How does a protein grip a surface made largely of loops, where acidic side chains and backbone groups lie beside a bulky tryptophan and a small nonpolar patch on a helix? The polar groups need partners to replace the water they lose, while the nonpolar ones need a close-fitting cover. This is the problem posed by a site on a DUF3293 domain-containing protein from Deinococcus, and the binder that faces it is a 115-residue nanobody.

The target sequence: MTRRGPGPGPAPHRDPRHGDPLHGDPLRHAFLTTRYGTAAEPAWLSGRPGPGPGWAAGRWGIVTAWNPAGQQADSSSNAARQAELERRLRSLGRPFFPGHNGEGEWQEPTFIVRGLGPAELAGLGGDFGQAAVLHGSGTRAALLWLDGSQVTGAERRWLVSEPPQPA

The starting nanobody: EVQLVESGGGLVQTGDSLRLSCAASGSTFDFYYMAWFRQAPGKQRELVARVNIFGSPLYADFAKVRFTISRDTAKQTVYLQMSSLRPEDTAVYYCAVRYGGETYWGQGTQVTVSS

This is the structural model for those sequences.
Amino acid sequence: MTRRGPGPGPAPHRDPRHGDPLHGDPLRHAFLTTRYGTAAEPAWLSGRPGPGPGWAAGRWGIVTAWNPAGQQADSSSNAARQAELERRLRSLGRPFFPGHNGEGEWQEPTFIVRGLGPAELAGLGGDFGQAAVLHGSGTRAALLWLDGSQVTGAERRWLVSEPPQPA
Amino acid sequence: EVQLVESGGGLVQTGDSLRLSCAASGSTFDFYYMAWFRQAPGKQRELVARVNIFGSPLYADFAKVRFTISRDTAKQTVYLQMSSLRPEDTAVYYCAVRYGGETYWGQGTQVTVSS
Repeated sequence: MTRRGPGPGPAPHRDPRHGDPLHGDPLRHAFLTTRYGTAAEPAWLSGRPGPGPGWAAGRWGIVTAWNPAGQQADSSSNAARQAELERRLRSLGRPFFPGHNGEGEWQEPTFIVRGLGPAELAGLGGDFGQAAVLHGSGTRAALLWLDGSQVTGAERRWLVSEPPQPA
Repeated sequence: EVQLVESGGGLVQTGDSLRLSCAASGSTFDFYYMAWFRQAPGKQRELVARVNIFGSPLYADFAKVRFTISRDTAKQTVYLQMSSLRPEDTAVYYCAVRYGGETYWGQGTQVTVSS
């Protein structure tokens, strides 16, 4: 599966090196290094293949309505947007379940959704002001960068159940 | 190496206000999350508030009304404005940042609120 933006590797990024904790865009770094999934079946993005979580069978997406890019939000506004996202997902009729990005006191709630294509997921993320969404098929994942509902770049990784080691 | 230096702690009276600051050094990039935690004697460390790079805060319930977290990205600094302080706010307050799946902690600054 090939990206549409710049060639394989980092897309809309000021520093061509990525994964280095001392370089690059802190937003991009956060998305590439956070824990995805659920407490029972956590997962991380990796440059190398490996076993993935059970929830990542078939097509899947991870989306949240928390903390839209470029806007300040308090906790009640985040909760209201997350409830609206849940209503949208119910109306779509696709299976979904709650998850979290991050760990402990750093986590944010998400929904893991099955059966959405990348354009559908990007549209959903854009409707809720998200800077990026994570889409995948099995253990093949793409971090899709958004401007509104438009995908402006993609970074492909493997979704794996074991935390990646530093390079 | 990333280092965090807290300041602004001290001894104050019930009802006073206090502003904590924490500056990050050893890095020229911004952190996605910055946060304040506290640990009272005999208790576990607990989140007071966190703020992401867009300025979106999350507060613990005890902090929602009386405390305000903010950040100045240009100075790589996070602040905690504490108002209407009470003796139960007495604790060591720790600055924290999240980067690369790791949490970096400051040394802590003591806040003591007398009756």

All structures here are predicted, and all outcomes are computed from the interface rather than measured. Residues are numbered sequentially along each chain, not by an antibody scheme. Each mutant is built on and compared with the reference, the best design so far, which at first is the starting nanobody.

## Mutant 1: I53R

Does I53R raise, lower or preserve binding? It is predicted to lower it. Ile53, in the binder's CDR2, rests against the target's Pro26, and with arginine there the nanobody has no reliable placement. A long, charged side chain is presumably a poor substitute for a compact hydrocarbon against the proline ring. The reference keeps isoleucine.

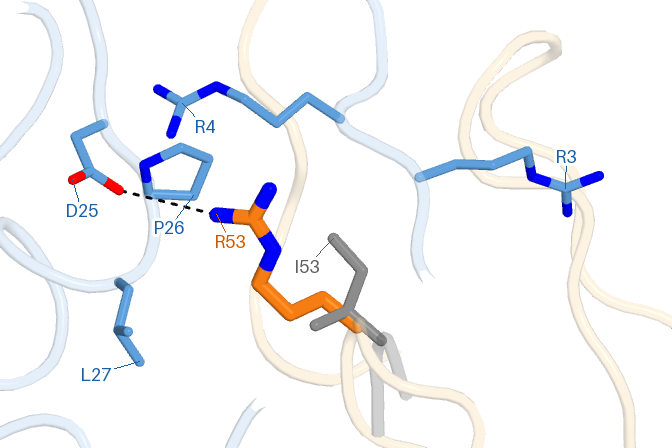
I53R, with the old side chain in gray, the new one in orange, and target residues including Asp25, Pro26 and Leu27 in blue. Each close-up shows one of several predicted models, with close polar atoms joined by dashes; the text follows the consensus of the predictions, so the two can differ.

## Mutant 2: D30E

Is D30E likely to strengthen binding? Yes, the prediction favors it. In CDR1, glutamate lies against the target's Pro26 as aspartate did, keeping the charge and adding a methylene. Elsewhere, the binder's Ser56 gains packing against the target's Ala73. A small adjustment in fit may be responsible, though the contacts leave the cause unclear. D30E is carried forward into the reference.

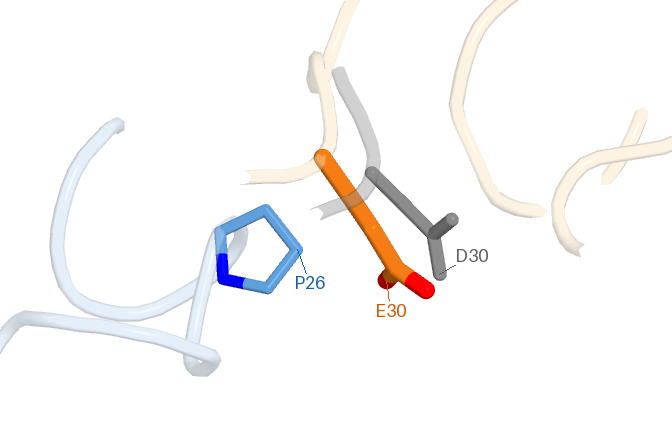
D30E beside the target's Pro26.

## Mutant 3: Y32I, Y33F, R50P

Are Y32I, Y33F and R50P worth making together? Probably not; binding is predicted to fall steeply. In the reference, CDR1's Tyr32 covers the target's Leu27 and Ala30, while its neighbor Tyr33 hydrogen-bonds to the target's Glu108. CDR2's Arg50 bonds to the target backbone from Glu105 to Gln107. Phenylalanine and proline cannot supply these hydrogen bonds, and no dependable complex emerges, but the blame cannot be assigned to any one mutation.

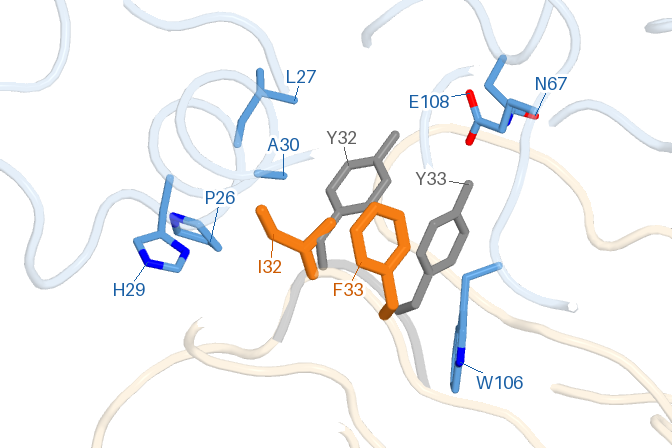
Y32I and Y33F laid onto the reference pose, with target residues including Leu27, Ala30, Trp106 and Glu108.

## Mutant 4: R98H

What verdict describes the predicted effect of R98H on binding? Decline, and a large one. Arg98 in CDR3 forms a salt bridge with the target's Glu103 and leans on its Trp106. Histidine still touches the tryptophan and even hydrogen-bonds to it, and the binder's Ser56 picks up the target's Gln72, but the salt bridge is gone. The new contacts apparently cannot repay the charge pairing that the shorter, mostly neutral histidine gives up.

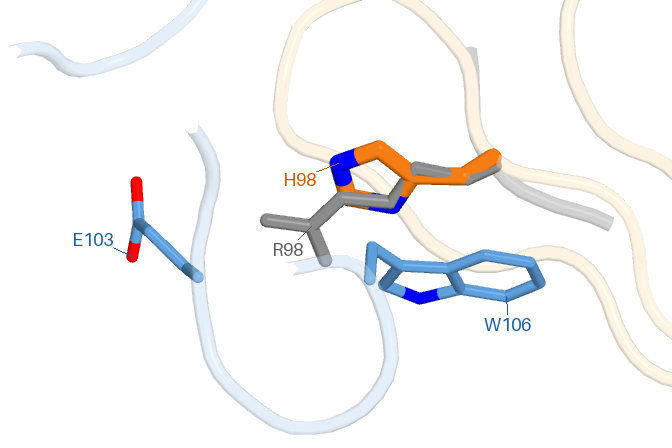
R98H with the target's Glu103 and Trp106.

## Mutant 5: Y33R

Does Y33R leave binding higher, lower or unchanged? Much lower, by the computation. The binder's Tyr33 lies against the target's Trp106 and Glu108 and hydrogen-bonds to the latter. Arginine might seem a natural partner for glutamate, yet the mutant finds no convincing way to dock. The position probably calls for a flat ring with a polar tip, which opposite charge alone cannot replace.

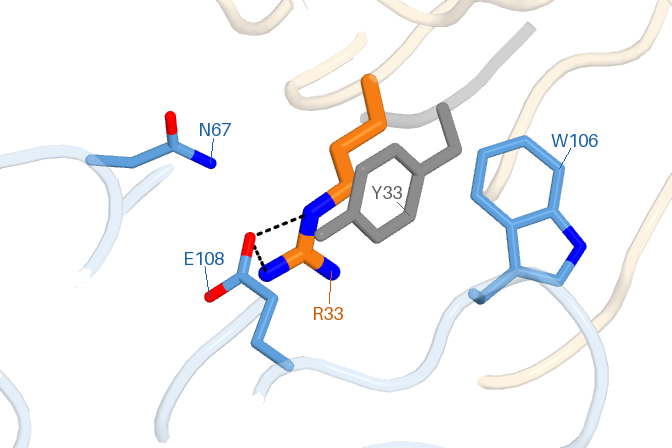
Y33R among the target's Asn67, Trp106 and Glu108.

## Mutant 6: Y32L

Is Y32L likely to tighten binding? No, it is predicted to weaken it greatly. The binder's Tyr32 covers Leu27 and Ala30 on the target's helix. Leucine is nonpolar like that patch, but the modelled complex becomes uncertain. This suggests that hydrophobicity is not enough, and that the reach or breadth of the ring matters.

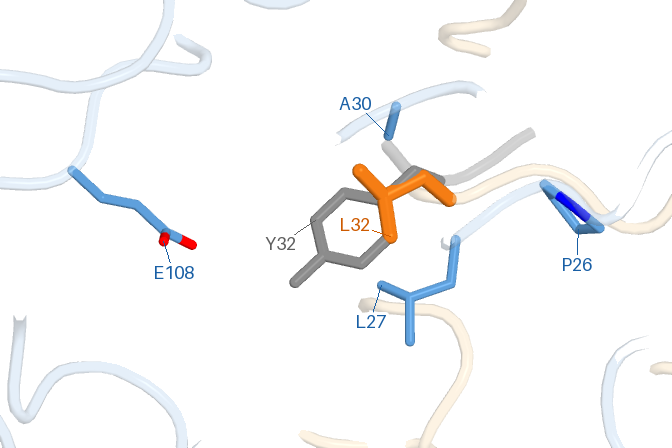
Y32L near the target's Pro26, Leu27, Ala30 and Glu108.

## Mutant 7: Y32L, Y33M, R98Y

Would combining Y32L, Y33M and R98Y pay off? Probably not; a large loss of binding is expected. CDR1 gives up the rings that meet the target's Leu27, Ala30, Trp106 and Glu108, and CDR3 gives up the charge that pairs with the target's Glu103. No trustworthy arrangement remains. Since Y32L is very damaging alone, this mutant says little about the other mutations.

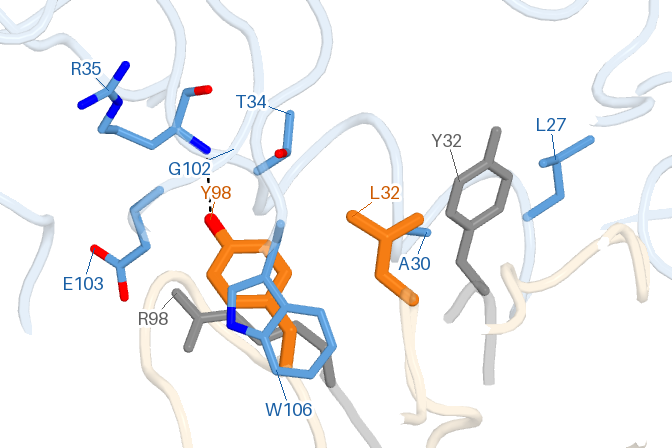
R98Y and Y32L with target residues including Leu27, Ala30, Glu103 and Trp106.

## Mutant 8: F54E, L58R, V97I

What is predicted for binding with F54E, L58R and V97I? Decline, by a wide margin. Phe54 in CDR2 nestles against the target's Met1, Leu27, Ala69 and Gly70. Leu58 in CDR2 only grazes the target's Trp66 and Ser75, as Val97 in CDR3 does its Trp106. The mutant cannot be placed with any certainty. Burying a carboxylate where a phenyl ring sat could be costly, but that mutation is not tested alone.

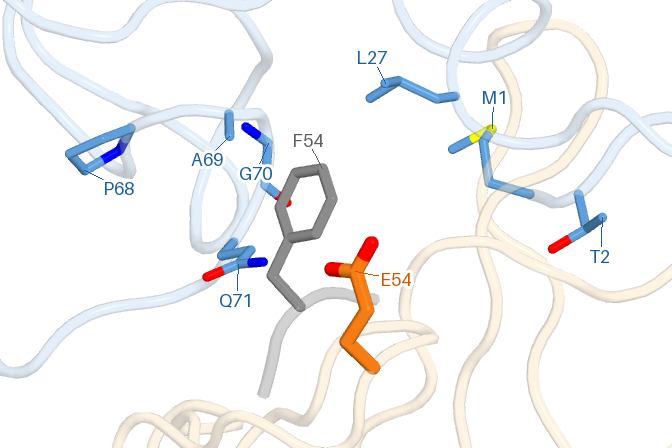
F54E with target residues including Met1, Leu27, Ala69 and Gly70.

## Mutant 9: R50Y

Does R50Y increase, reduce or maintain binding? It sharply reduces predicted binding. The binder's Arg50 lies against the target's Trp106 and donates hydrogen bonds to the backbone of Glu105, Trp106 and Gln107. With tyrosine, the docking is unresolved. A ring could still offer packing, but a hydroxyl probably cannot engage a run of backbone carbonyls as a guanidinium group can.

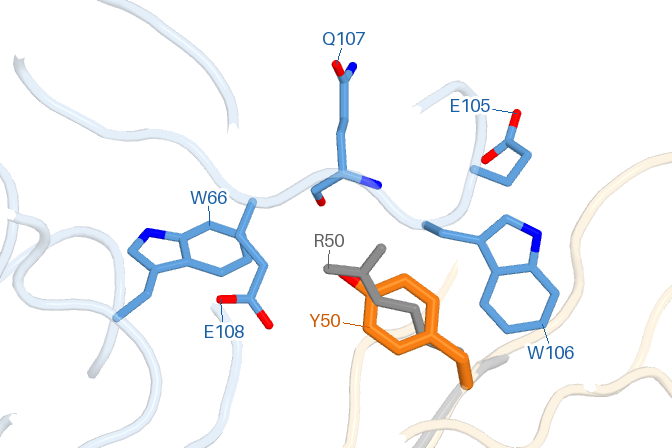
R50Y laid onto the reference pose, with the target's Trp66 and Glu105 through Glu108.

## Mutant 10: L58P

Should we expect L58P to strengthen binding? No, the computed binding is far weaker. The binder's Leu58 makes only glancing contact with the target's Trp66 and Ser75, so lost packing hardly explains why the mutant has no clear binding mode. Proline restricts the backbone and removes its amide hydrogen, which might distort CDR2.

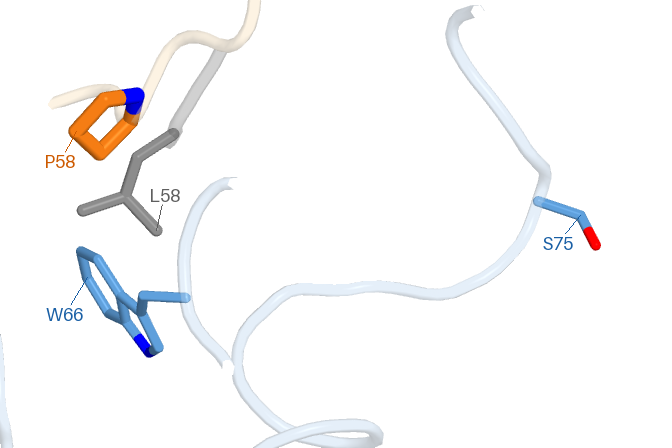
L58P beside the target's Trp66 and Ser75.

## Mutant 11: N52Q

Is N52Q worth making? Probably not; binding is predicted to drop a long way. Asn52 in CDR2 just brushes the target's Asn67. Glutamine carries the same amide one methylene farther out, yet leaves the nanobody's position in doubt. The contacts do not explain this; perhaps the shorter side chain helps shape the loop.

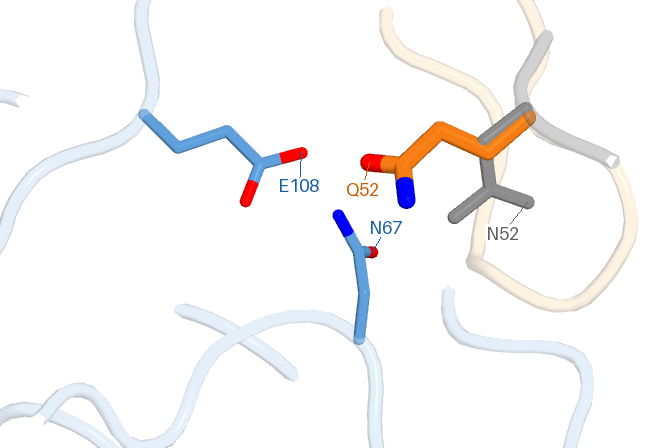
N52Q laid onto the reference pose, with the target's Asn67 and Glu108.

## Mutant 12: V97D

What change in binding is expected from V97D? None. The binder's Val97 scarcely reaches the target's Trp106, whereas aspartate, in a shifted pose, forms a salt bridge with the target's Arg17. The binder's Tyr99 also gains packing on that arginine and a hydrogen bond to the target's Asp20. The cost of stripping water from charged groups may cancel these gains. The reference retains valine.

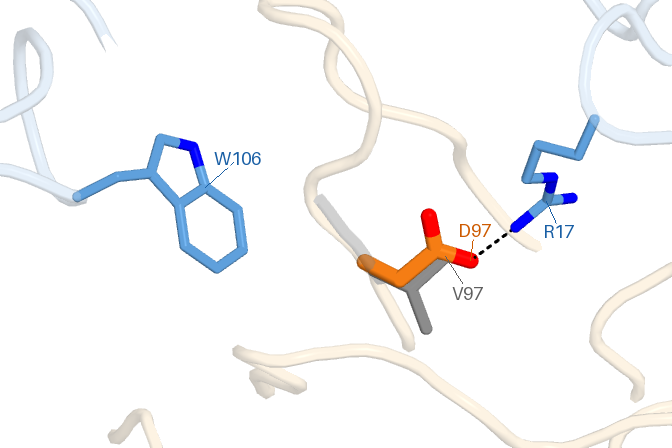
V97D with the target's Arg17 and Trp106, the reference binder laid onto the new pose.

## Mutant 13: Y32I, Y33T, R98Y

Do Y32I, Y33T and R98Y together raise, lower or preserve binding? They lower it greatly in the prediction. Smaller, branched side chains replace the CDR1 rings that face the target's Leu27, Ala30, Trp106 and Glu108, and a neutral ring replaces the arginine paired with its Glu103. No credible complex results, and any or all of these losses could be responsible.

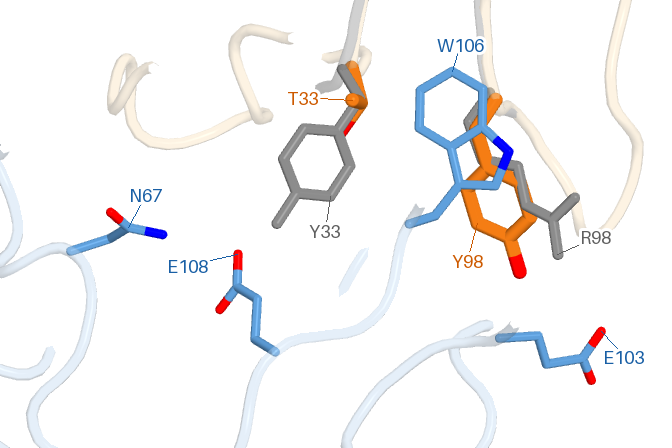
R98Y and Y33T laid onto the reference pose, with the target's Asn67, Glu103, Trp106 and Glu108.

## Mutant 14: A35L, R50A, P57L

Are A35L, R50A and P57L likely to improve binding? No, they are predicted to weaken it severely. The binder's Ala35, in CDR1, and Arg50 both touch the target's Trp106, while Pro57 in CDR2 skims the target loop from Gln72 to Ser75. The mutant has no well-defined docking. Leucine at 35 may crowd the tryptophan, and alanine cannot make arginine's hydrogen bonds, but the effects cannot be separated.

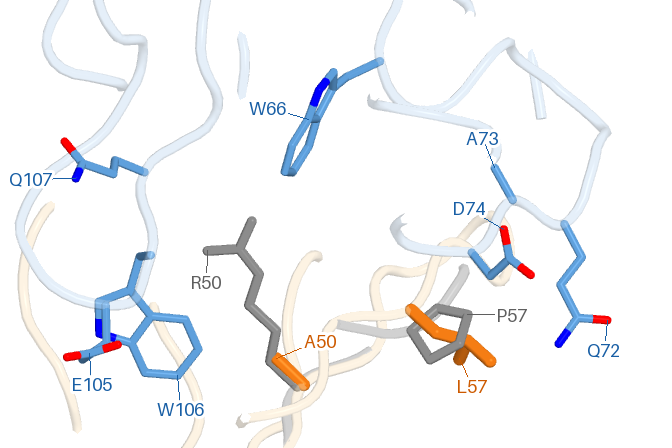
R50A and P57L laid onto the reference pose, with target residues including Ala73, Glu105, Trp106 and Gln107.

## Mutant 15: Y32I

Is Y32I worthwhile by itself? Probably not; a steep fall in binding is predicted. With isoleucine in place of the tyrosine that covers the target's Leu27 and Ala30, the binder again lacks a reliable placement. Leucine and isoleucine branch differently yet fare alike, which strengthens the inference that what they both lack is tyrosine's long, flat side chain.

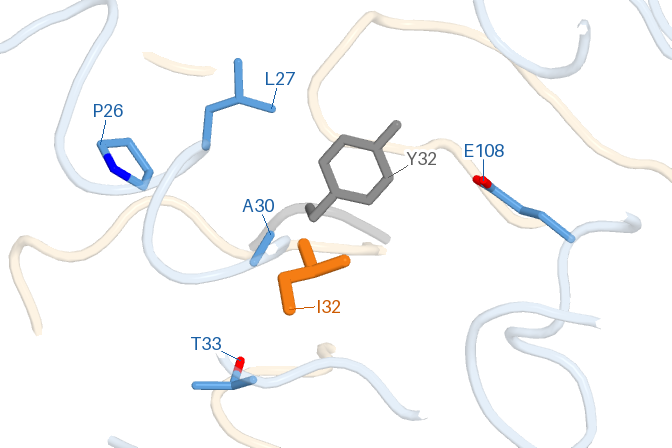
Y32I with target residues including Pro26, Leu27 and Ala30.

## Mutant 16: L58V

Which word sums up the modelled effect of L58V on binding? Decline, and a major one. The binder's Leu58 hardly meets the target's Trp66 and Ser75, yet even valine leaves the complex uncertain. Proline's unusual backbone therefore cannot be the whole story at this position. Leucine's size and shape may support the binder's own structure, although the target contacts offer no explanation.

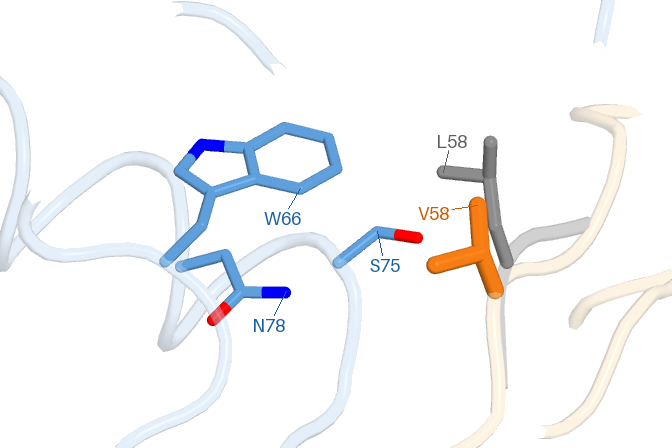
L58V near the target's Trp66, Ser75 and Asn78.

## Mutant 17: I53L, P57T, G100R

Does the combination of I53L, P57T and G100R raise, lower or preserve binding? It raises predicted binding. Where the binder's Pro57 only skimmed the target, Thr57 makes a backbone-to-backbone hydrogen bond with the target's Ala73, plausibly because threonine has the amide hydrogen that proline lacks. In CDR3, Arg100 lies against the target's His29, which glycine hardly reached, while the binder's Leu53 meets the target's Pro26 more lightly than isoleucine did.

The pose shifts as well: the binder's Ser56 gains packing on the target's Asn67, and the binder's Tyr99 loses its packing on the target's His29. No mutation can be credited alone, and all three enter the reference alongside D30E.

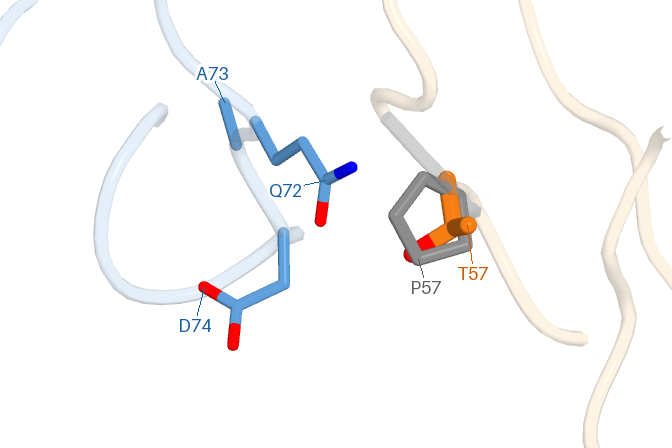
P57T beside the target's Gln72, Ala73 and Asp74.

## Mutant 18: E30G

Is E30G likely to strengthen binding? Yes, a large gain is predicted. The binder's Glu30 rests on the target's Pro26; glycine all but gives up that contact, and the nanobody settles differently. Since glutamate outperforms aspartate here, smaller is not simply better. Glycine's flexible backbone may allow CDR1 a better fit, though the local contacts do not account for the gain. E30G is kept.

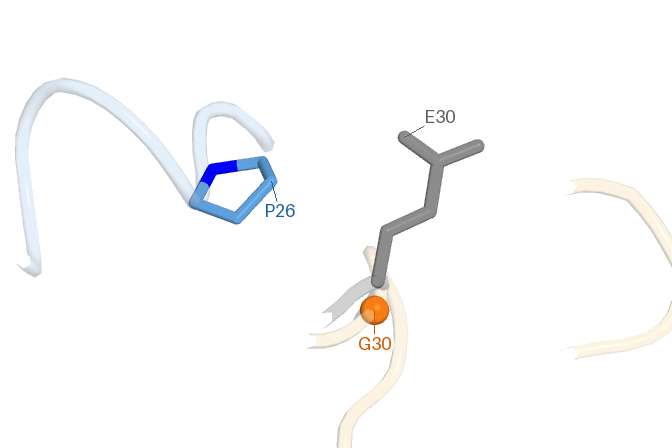
E30G beside the target's Pro26.

## What the target wants

The best design overall carries D30G, I53L, P57T and G100R relative to the start. Its modelled interface is well defined, and it is predicted to bind far better than the starting nanobody.

Its sequence: EVQLVESGGGLVQTGDSLRLSCAASGSTFGFYYMAWFRQAPGKQRELVARVNLFGSTLYADFAKVRFTISRDTAKQTVYLQMSSLRPEDTAVYYCAVRYRGETYWGQGTQVTVSS

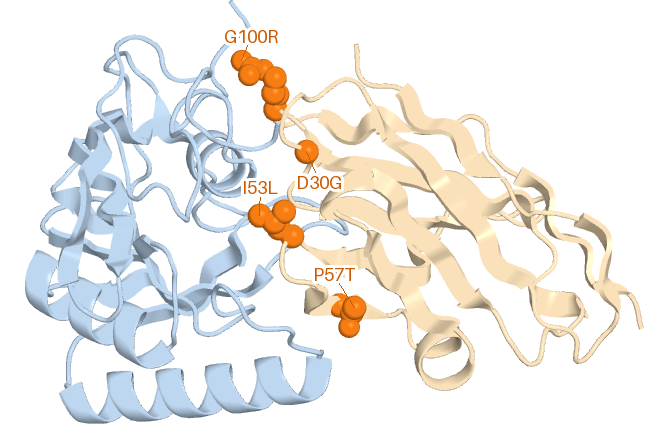
The whole final complex, with the target in pale blue, the binder in pale orange, and the side chains that differ from the start as orange spheres.

The predictions favor a binder that surrounds the target's Trp106 and satisfies the polar groups beside it. The binder's Tyr33, Ala35, Phe37, Arg50, Ala96, Arg98 and Thr103 all meet that tryptophan. Single mutations support tyrosine at 33 to bond with the target's Glu108, arginine at 50 to engage the target backbone, and arginine at 98 to pair with the target's Glu103.

Against the target's helix, they favor tyrosine at binder position 32 and a nonpolar side chain at 53, with the binder's Phe54 packing nearby. Room for predicted improvement lies around these anchors: glycine at 30 and, as a group, leucine at 53, threonine at 57 and arginine at 100.

They argue against trading the CDR1 tyrosines for aliphatic or charged side chains, replacing the binder's Arg50 or Arg98, or putting arginine at 53. They also favor leaving the binder's Asn52 and Leu58 alone, since even conservative mutations at these lightly contacting positions carry a large predicted cost.